Side-chain variants of a minibinder against a PadR-family protein

The chosen site on the transcription regulator PadR N-terminal domain-containing protein from the Terrabacteria group poses a problem of mixed chemistry. Its helices display tryptophans, alanines and a glycine among acidic residues and arginines, so a binder has to cover nonpolar surface while accommodating charges that are costly to remove from water. All outcomes described here are predicted from computed structures of the complex, and nothing is measured.

Target sequence: MTLPNPLEEVSGGLPRSFLRSCLLLLIAEKPSYGYDLQEGLNALGMVNADPGGLYRTLRSMEHDGLVASVWDSSEVGPPRRVYSLTEDGMDWLHAWAGAHAETRRILGSFLERYADVDASKPL

Starting minibinder, 76 residues: MDYSKFEVKDLKFLLFKAMQQKDLDSAGEVLKVMQQKGVSKEKLRRFIKQFPKAVPGGMDEEAAKMAKKVLKVLDQ

Folding the sequences together gives this model.
């Protein structure tokens, strides 16, 4: 199953910050190559059909000091960039974790009230 | 609200929330507490500068204005 590119699917609406927060999470879990990050985004349900968009976002995050990268030649083939989280990146991951937890609470309240409406539907 | 009871990681979220709500007074109080807990002004400045990229909808003019206001509070 091919899911839409997160930027493409919501190019007019999906905040850049959602992609950035998911990347912060994935990199915090382990230092990662860009390919690993594409797979991680797919597992979260965010299929990226534009790898260029992912790498542009990573460069922007590195420029902003949220992640750092180094060349790693320990694997077979050409050297690849490994991304790791900085202190500033961890700070923003904490901020986003709180924001997502609040969103989850709001959505939970919505769904509880929806369930009451659905249960009261006339036959 | 008594921000001194929160851990620094939670204060980062509370600062972000205050900025989203355009609540400059709360942002200022959170900044004071974070500094009292040992967070440097330079780290706070870097955090605040990222706010416009963190808000839903990407970089908008209102988020940039808020970040500038909060930076002025920090530097007082």
């Amino acid at each position: 199953m091919t899911l839409p590119n997160p930027l493409e699917e919501v190019s007019g609406g999906l905040p850049r910050s959602f992609l950035r927060s998911c990347l912060l999470l994935l990199i915090a879990e382990k230092p990662s190559y860009g390919y690993d990050l594409q797979e991680g985004l797919n597992a979260l349900g965010m299929v990226n059909a534009d790898p260029g968009g992912l790498y542009r976002t990573l460069r922007s995050m590195e420029h902003d000091g949220l992640v750092a990268s180094v060349w790693d030649s320990s694997e077979v083939g050409p050297p690849r960039r490994v991304y790791s989280l900085t202190e500033d990146g961890m700070d923003w991951l904490h901020a986003w974790a709180g924001a997502h937890a609040e969103t989850r609470r709001i959505l939970g309240s919505f769904l509880e009230r929806y369930a009451d409406v659905d249960a009261s539907k006339p036959l | 609200m008594d921000y001194s009871k929160f851990e620094v990681k939670d204060l980062k979220f509370l600062l972000f929330k205050a900025m989203q709500q355009k609540d400059l007074d709360s942002a200022g109080e959170v900044l004071k507490v974070m500094q009292q807990k040992g967070v440097s002004k330079e780290k706070l400045r870097r955090f605040i500068k990222q706010f416009p990229k963190a808000v839903p909808g990407g970089m908008d003019e209102e988020a940039a204005k808020m970040a500038k206001k909060v930076l002025k509070v920090l530097d007082q």

Each step applies one or more edits to the incumbent, the best design so far, and is judged against it. Edited residues always belong to the binder.

Step 1 makes the edit Phe47→Pro in helix 3, where the phenylalanine lies against target Asp91, Trp92 and Ala95 and has a backbone hydrogen bond to Trp92. The edit is predicted to be strongly deleterious and is dropped. No reliable binding pose emerges, plausibly because proline both removes the aromatic ring and disturbs the helix.

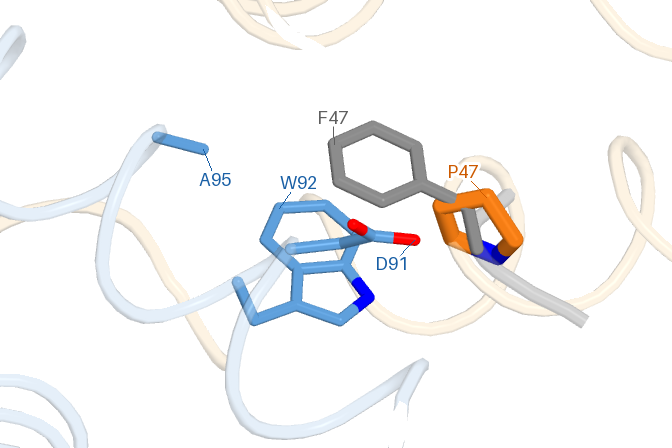
Phe47→Pro beside target Asp91, Trp92 and Ala95, with the old side chain gray, the new one orange and target residues blue. Only one of the repeated predictions is pictured each time, with dashes for its possible hydrogen bonds; a bond that most other predictions lack is treated as absent in the text.

Step 2 combines Phe13→Leu, Ala54→Trp and Val55→Tyr. Phe13 covers target Gly98, Ala99 and Glu102, Ala54 meets target Trp92 and Trp96, and Val55 grazes target Ser17. The variant comes out far behind in the prediction. It cannot be placed with confidence; crowding by the larger rings is possible, but no single edit can be blamed.

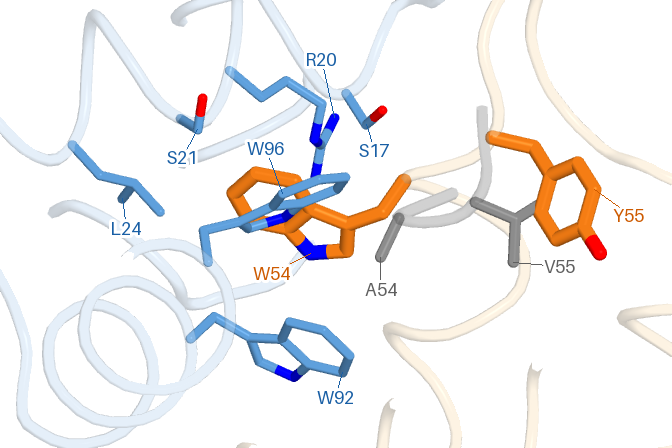
Ala54→Trp and Val55→Tyr, laid onto the earlier pose near target Ser17, Trp92 and Trp96.

Step 3 tests Ala54→Met, lengthening the small helix 3 side chain next to target Trp92 and Trp96. Predicted affinity increases, and the variant becomes the incumbent. Methionine keeps Trp92 and exchanges Trp96 for target Leu66, suggesting that a flexible chain reaches nonpolar surface that alanine cannot. Elsewhere, binder Gln50 gains a hydrogen bond to target Asp88, while binder Phe47 loses its backbone hydrogen bond.

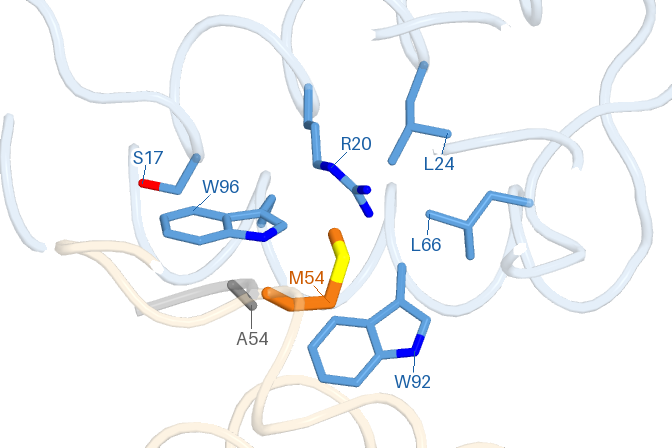
Ala54→Met among target Arg20, Leu66, Trp92 and Trp96.

Step 4 brings together Phe13→Trp, Lys53→Arg and Met54→Tyr. Phe13 now rests on target Ala95, Gly98, Ala99 and Glu102, Lys53 pairs with target Asp64, and Met54 touches target Leu66 and Trp92. This is expected to be a much weaker binder and is set aside. The new residues keep those partners and add hydrogen bonds, but binder Phe16 leaves target Trp96, and the links from binder Lys17 and Gln50 to target Glu102 and Asp88 break. The combined bulk may disturb the surrounding fit.

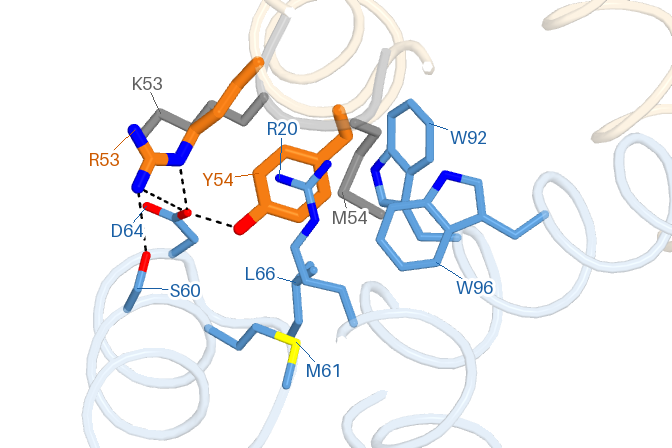
Met54→Tyr and Lys53→Arg with target Ser60, Asp64, Leu66, Trp92 and Trp96.

Step 5, Phe16→Tyr, adds a hydroxyl to a helix 1 ring that sits on target Trp92, Ala95 and Trp96. The edit is predicted to be neutral, so phenylalanine stays. Tyrosine touches the same residues, which suggests that the shared ring does the work.

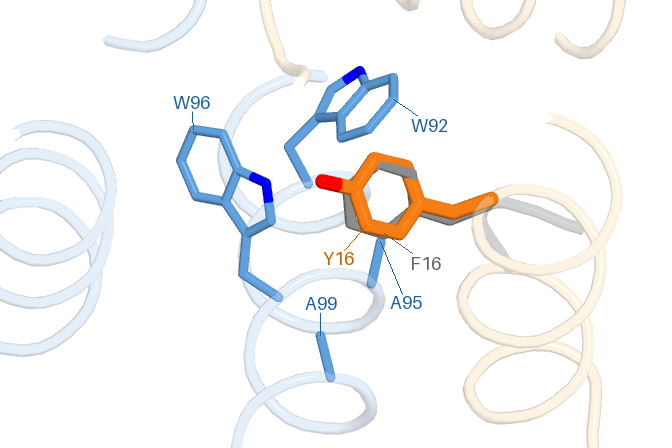
Phe16→Tyr against target Trp92, Ala95, Trp96 and Ala99.

Step 6 introduces Phe47→Val at the contact with target Asp91, Trp92 and Ala95. Predicted affinity decreases sharply, and the incumbent stands. As with proline, the modeled complex is uncertain. Both replacements are small and poorly suited to helices, so lost packing and a less stable helix could each contribute.

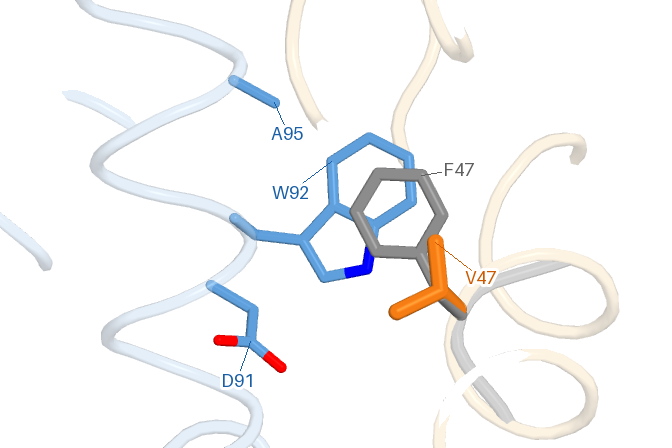
Phe47→Val, laid onto the earlier pose beside target Asp91, Trp92 and Ala95.

In step 7, Phe16→Ile puts a branched aliphatic chain in place of the ring on target Trp92, Ala95 and Trp96. The variant is expected to be a weaker binder and is not kept. Isoleucine reaches only Trp92, so this patch probably needs the breadth that phenylalanine and tyrosine share.

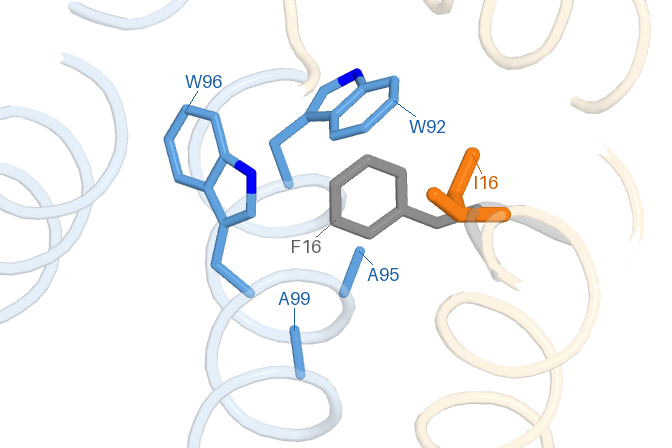
Phe16→Ile with target Trp92, Ala95, Trp96 and Ala99.

Step 8 applies Met54→Ile to the residue touching target Leu66 and Trp92. It comes out behind in the prediction, leaving methionine in place. Isoleucine contacts target Trp92 and Trp96, as alanine did, and misses Leu66. Reach and flexibility seem to matter more here than hydrophobicity alone.

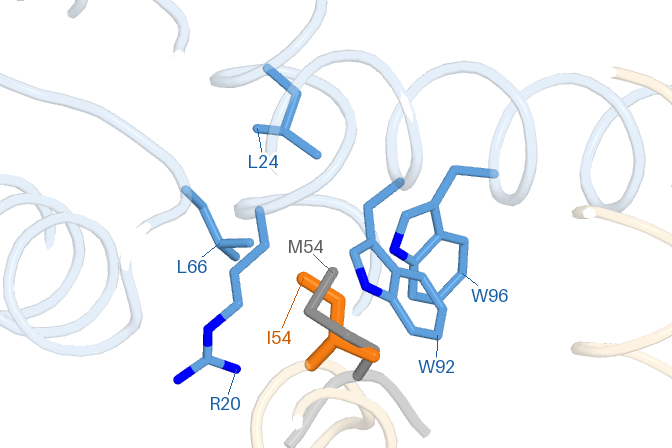
Met54→Ile near target Leu66, Trp92 and Trp96.

Step 9 is Lys9→His, at a helix 1 position that leans on target His94. Predicted affinity is essentially unchanged, and lysine remains. Histidine makes the same contact, which apparently does not depend on lysine's charge.

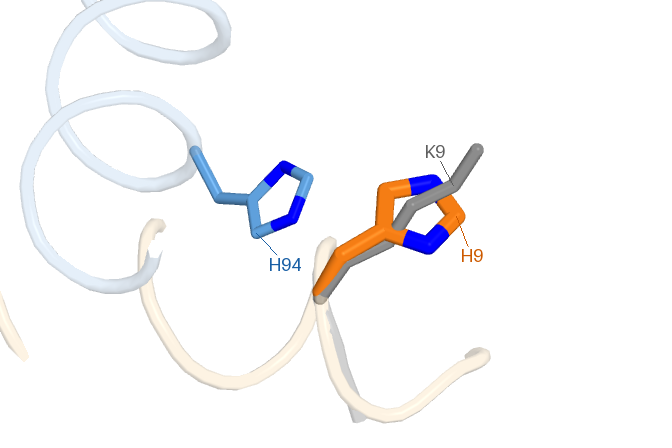
Lys9→His next to target His94.

Step 10 makes the edit Lys43→Phe in helix 3, where the lysine forms salt bridges with target Glu87 and Asp91. The edit is predicted to be highly deleterious and is discarded. No dependable pose results, but a nonpolar ring would presumably leave these carboxylates without their positive partner.

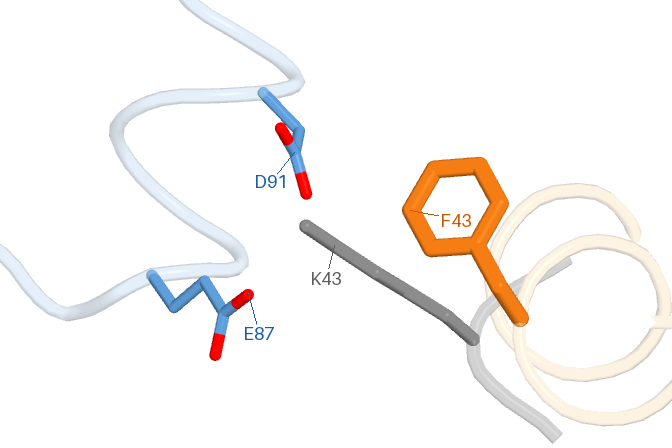
Lys43→Phe with target Glu87 and Asp91.

Step 11 makes the edit Lys12→Phe in helix 1, where the lysine touches target His94 and forms a salt bridge with target Asp91. Predicted affinity increases greatly, and Phe12 joins Met54 in the incumbent. The ring lies against Asp91, and binder Met54 now also reaches target Arg20. These contacts do not explain so large a gain, although the old salt bridge may be dispensable because binder Lys43 also pairs with Asp91.

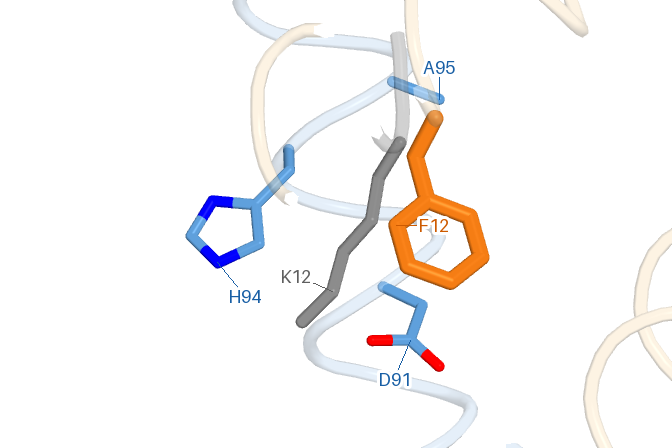
Lys12→Phe beside target Asp91, His94 and Ala95.

Step 12 combines Phe12→Asn, Phe47→Leu and Pro52→Ser. Both rings touch target Asp91, Phe47 also covers target Trp92 and Ala95, and Pro52 brushes target Arg16. The variant falls far behind the incumbent in the prediction. Leu47 retains only Asp91, Asn12 makes glancing contact and Ser52 has no lasting partner. The binder shifts, drawing its Phe16 off target Ala95 and Trp96. Loss of aromatic packing is a likely cause, though the edits cannot be separated.

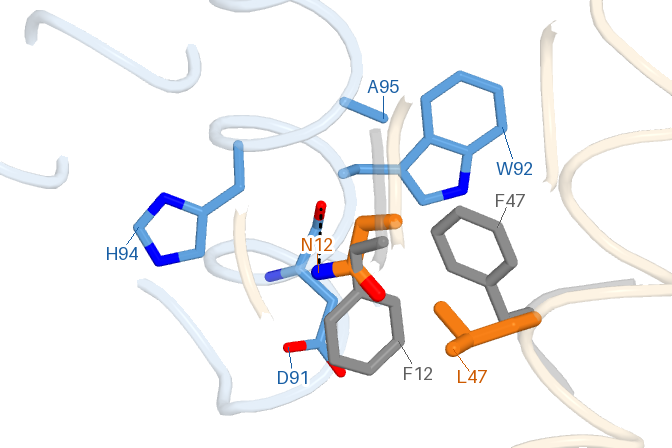
Phe47→Leu and Phe12→Asn with target Asp91, Trp92, His94 and Ala95.

Step 13 tests Phe12→Ile, Phe16→Leu and Pro56→Tyr. Phe12 meets target Asp91, Phe16 spans target Trp92, Ala95, Trp96 and Ala99, and Pro56, in a loop, rests on Trp96. Together the edits are predicted to be deleterious, and none is kept. Ile12 adds Ala95, but Leu16 loses Trp96 and Ala99, and Tyr56 makes no persistent contact. Poorer coverage of Trp96 may contribute, as in step 7.

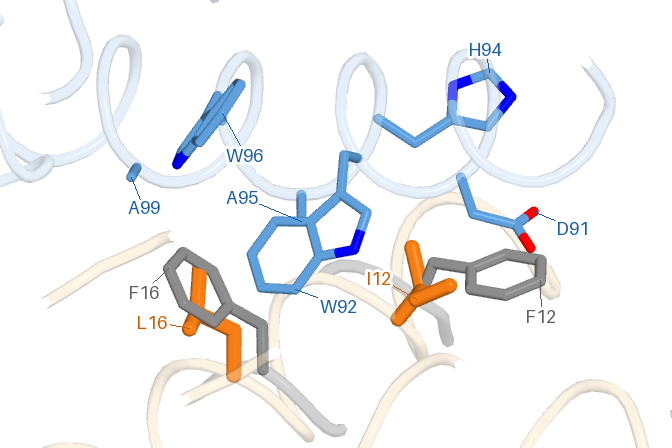
Phe16→Leu and Phe12→Ile near target Asp91, Trp92, Ala95 and Trp96.

Step 14 introduces Phe12→Trp, Phe16→Ile and Lys53→Val, altering the same two rings and the lysine paired with target Asp64. Predicted affinity decreases, so the incumbent holds. Trp12 hydrogen-bonds to target Asp91 and extends over His94 and Ala95, but Ile16 misses target Trp96 and Ala99, and Val53 cannot form the salt bridge. These losses could mask any benefit from the tryptophan.

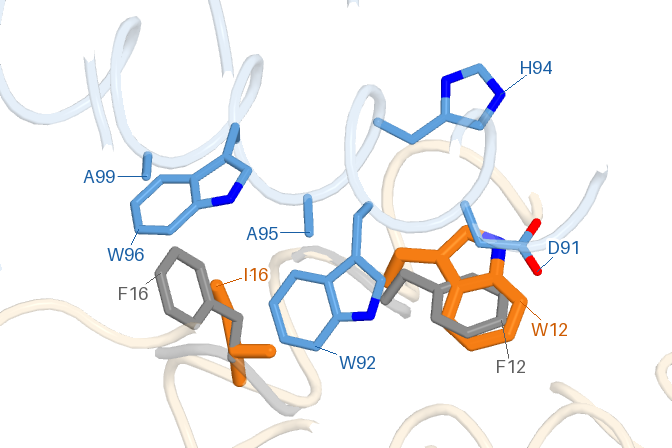
Phe16→Ile and Phe12→Trp near target Asp91, Trp92, His94 and Trp96.

Step 15, Glu29→Gln, removes a charge from a helix 2 position with no regular target partner. The variant comes out level in the prediction and is not adopted. Glutamine likewise stays clear of the target, which probably accounts for the result.

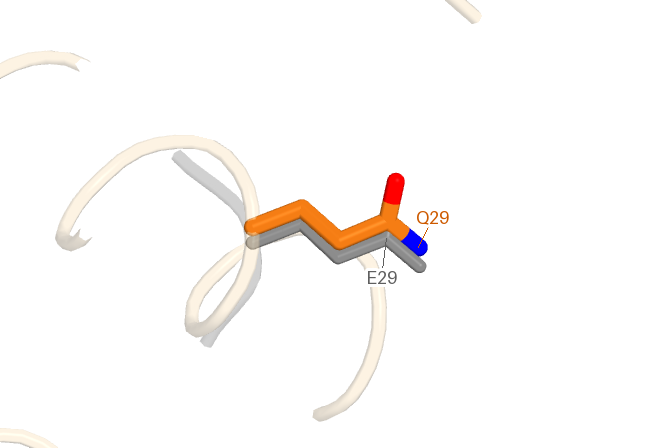
Glu29→Gln, with no target residue near enough to be drawn.

Step 16 combines Lys43→Arg, Met54→Glu and Gly58→Glu. Lys43 pairs with target Glu87, Asp88 and Asp91, Met54 touches target Arg20, Leu66 and Trp92, and Gly58 in helix 4 has no stable contact. The variant is expected to be a stronger binder, and all three edits enter the incumbent. Arg43 keeps salt bridges to Glu87 and Asp91. Glu54 forms one with Arg20, lies against target Trp92 and Trp96 and hydrogen-bonds to the latter, while Glu58 pairs with target Arg16. Better charge matching is the likely reason, with glutamate preserving a methionine-like reach, but the credit belongs to the set.

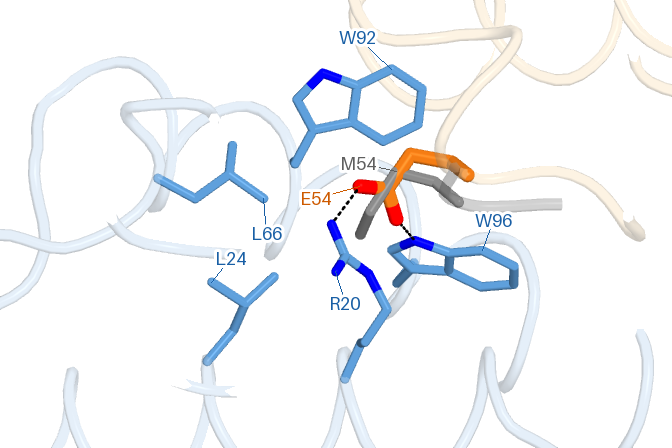
Met54→Glu among target Arg20, Leu66, Trp92 and Trp96.

Step 17 applies Pro56→Asp to a loop residue that no longer touches the target consistently. The edit is predicted to be neutral, and proline is retained. Aspartate finds no lasting partner either and presumably remains in solvent.

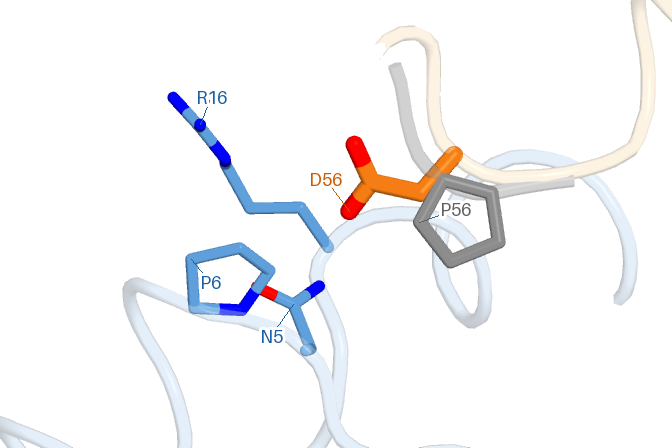
Pro56→Asp with target Asn5, Pro6 and Arg16.

The best design is that of step 16, which comes out far ahead of the start in the prediction and has a confidently modeled interface. It carries Lys12→Phe, Lys43→Arg, Ala54→Glu and Gly58→Glu.

Final sequence: MDYSKFEVKDLFFLLFKAMQQKDLDSAGEVLKVMQQKGVSKERLRRFIKQFPKEVPGEMDEEAAKMAKKVLKVLDQ

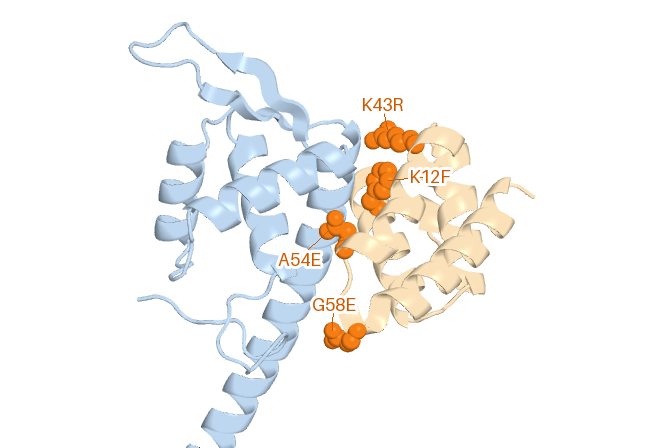
The final complex, with the target pale blue, the binder pale orange and side chains that differ from the start as orange spheres.

The predictions favor an aromatic center on binder helices 1 and 3. Phe47 covers target Asp91, Trp92 and Ala95, phenylalanine or tyrosine at position 16 spans target Trp92 and Trp96, and phenylalanine is much preferred to lysine at position 12. Binder Phe13 lies over the small target residues Ala95, Gly98 and Ala99, though it is never varied alone.

Around this center, the predictions favor complementary charges: lysine or arginine at position 43 for target Glu87 and Asp91, and, as tested together with Arg43, glutamates at positions 54 and 58 for target Arg20 and Arg16. Position 54 appears to suit a long, flexible chain, and binder Lys17, Arg46 and Lys53 supply further modeled salt bridges. The edits tried at positions 9 and 29, and aspartate at 56, make little difference. The choices to avoid are smaller aliphatic residues at 16 or 47, proline at 47, a nonpolar ring at 43 and, less certainly, large aromatics at 54.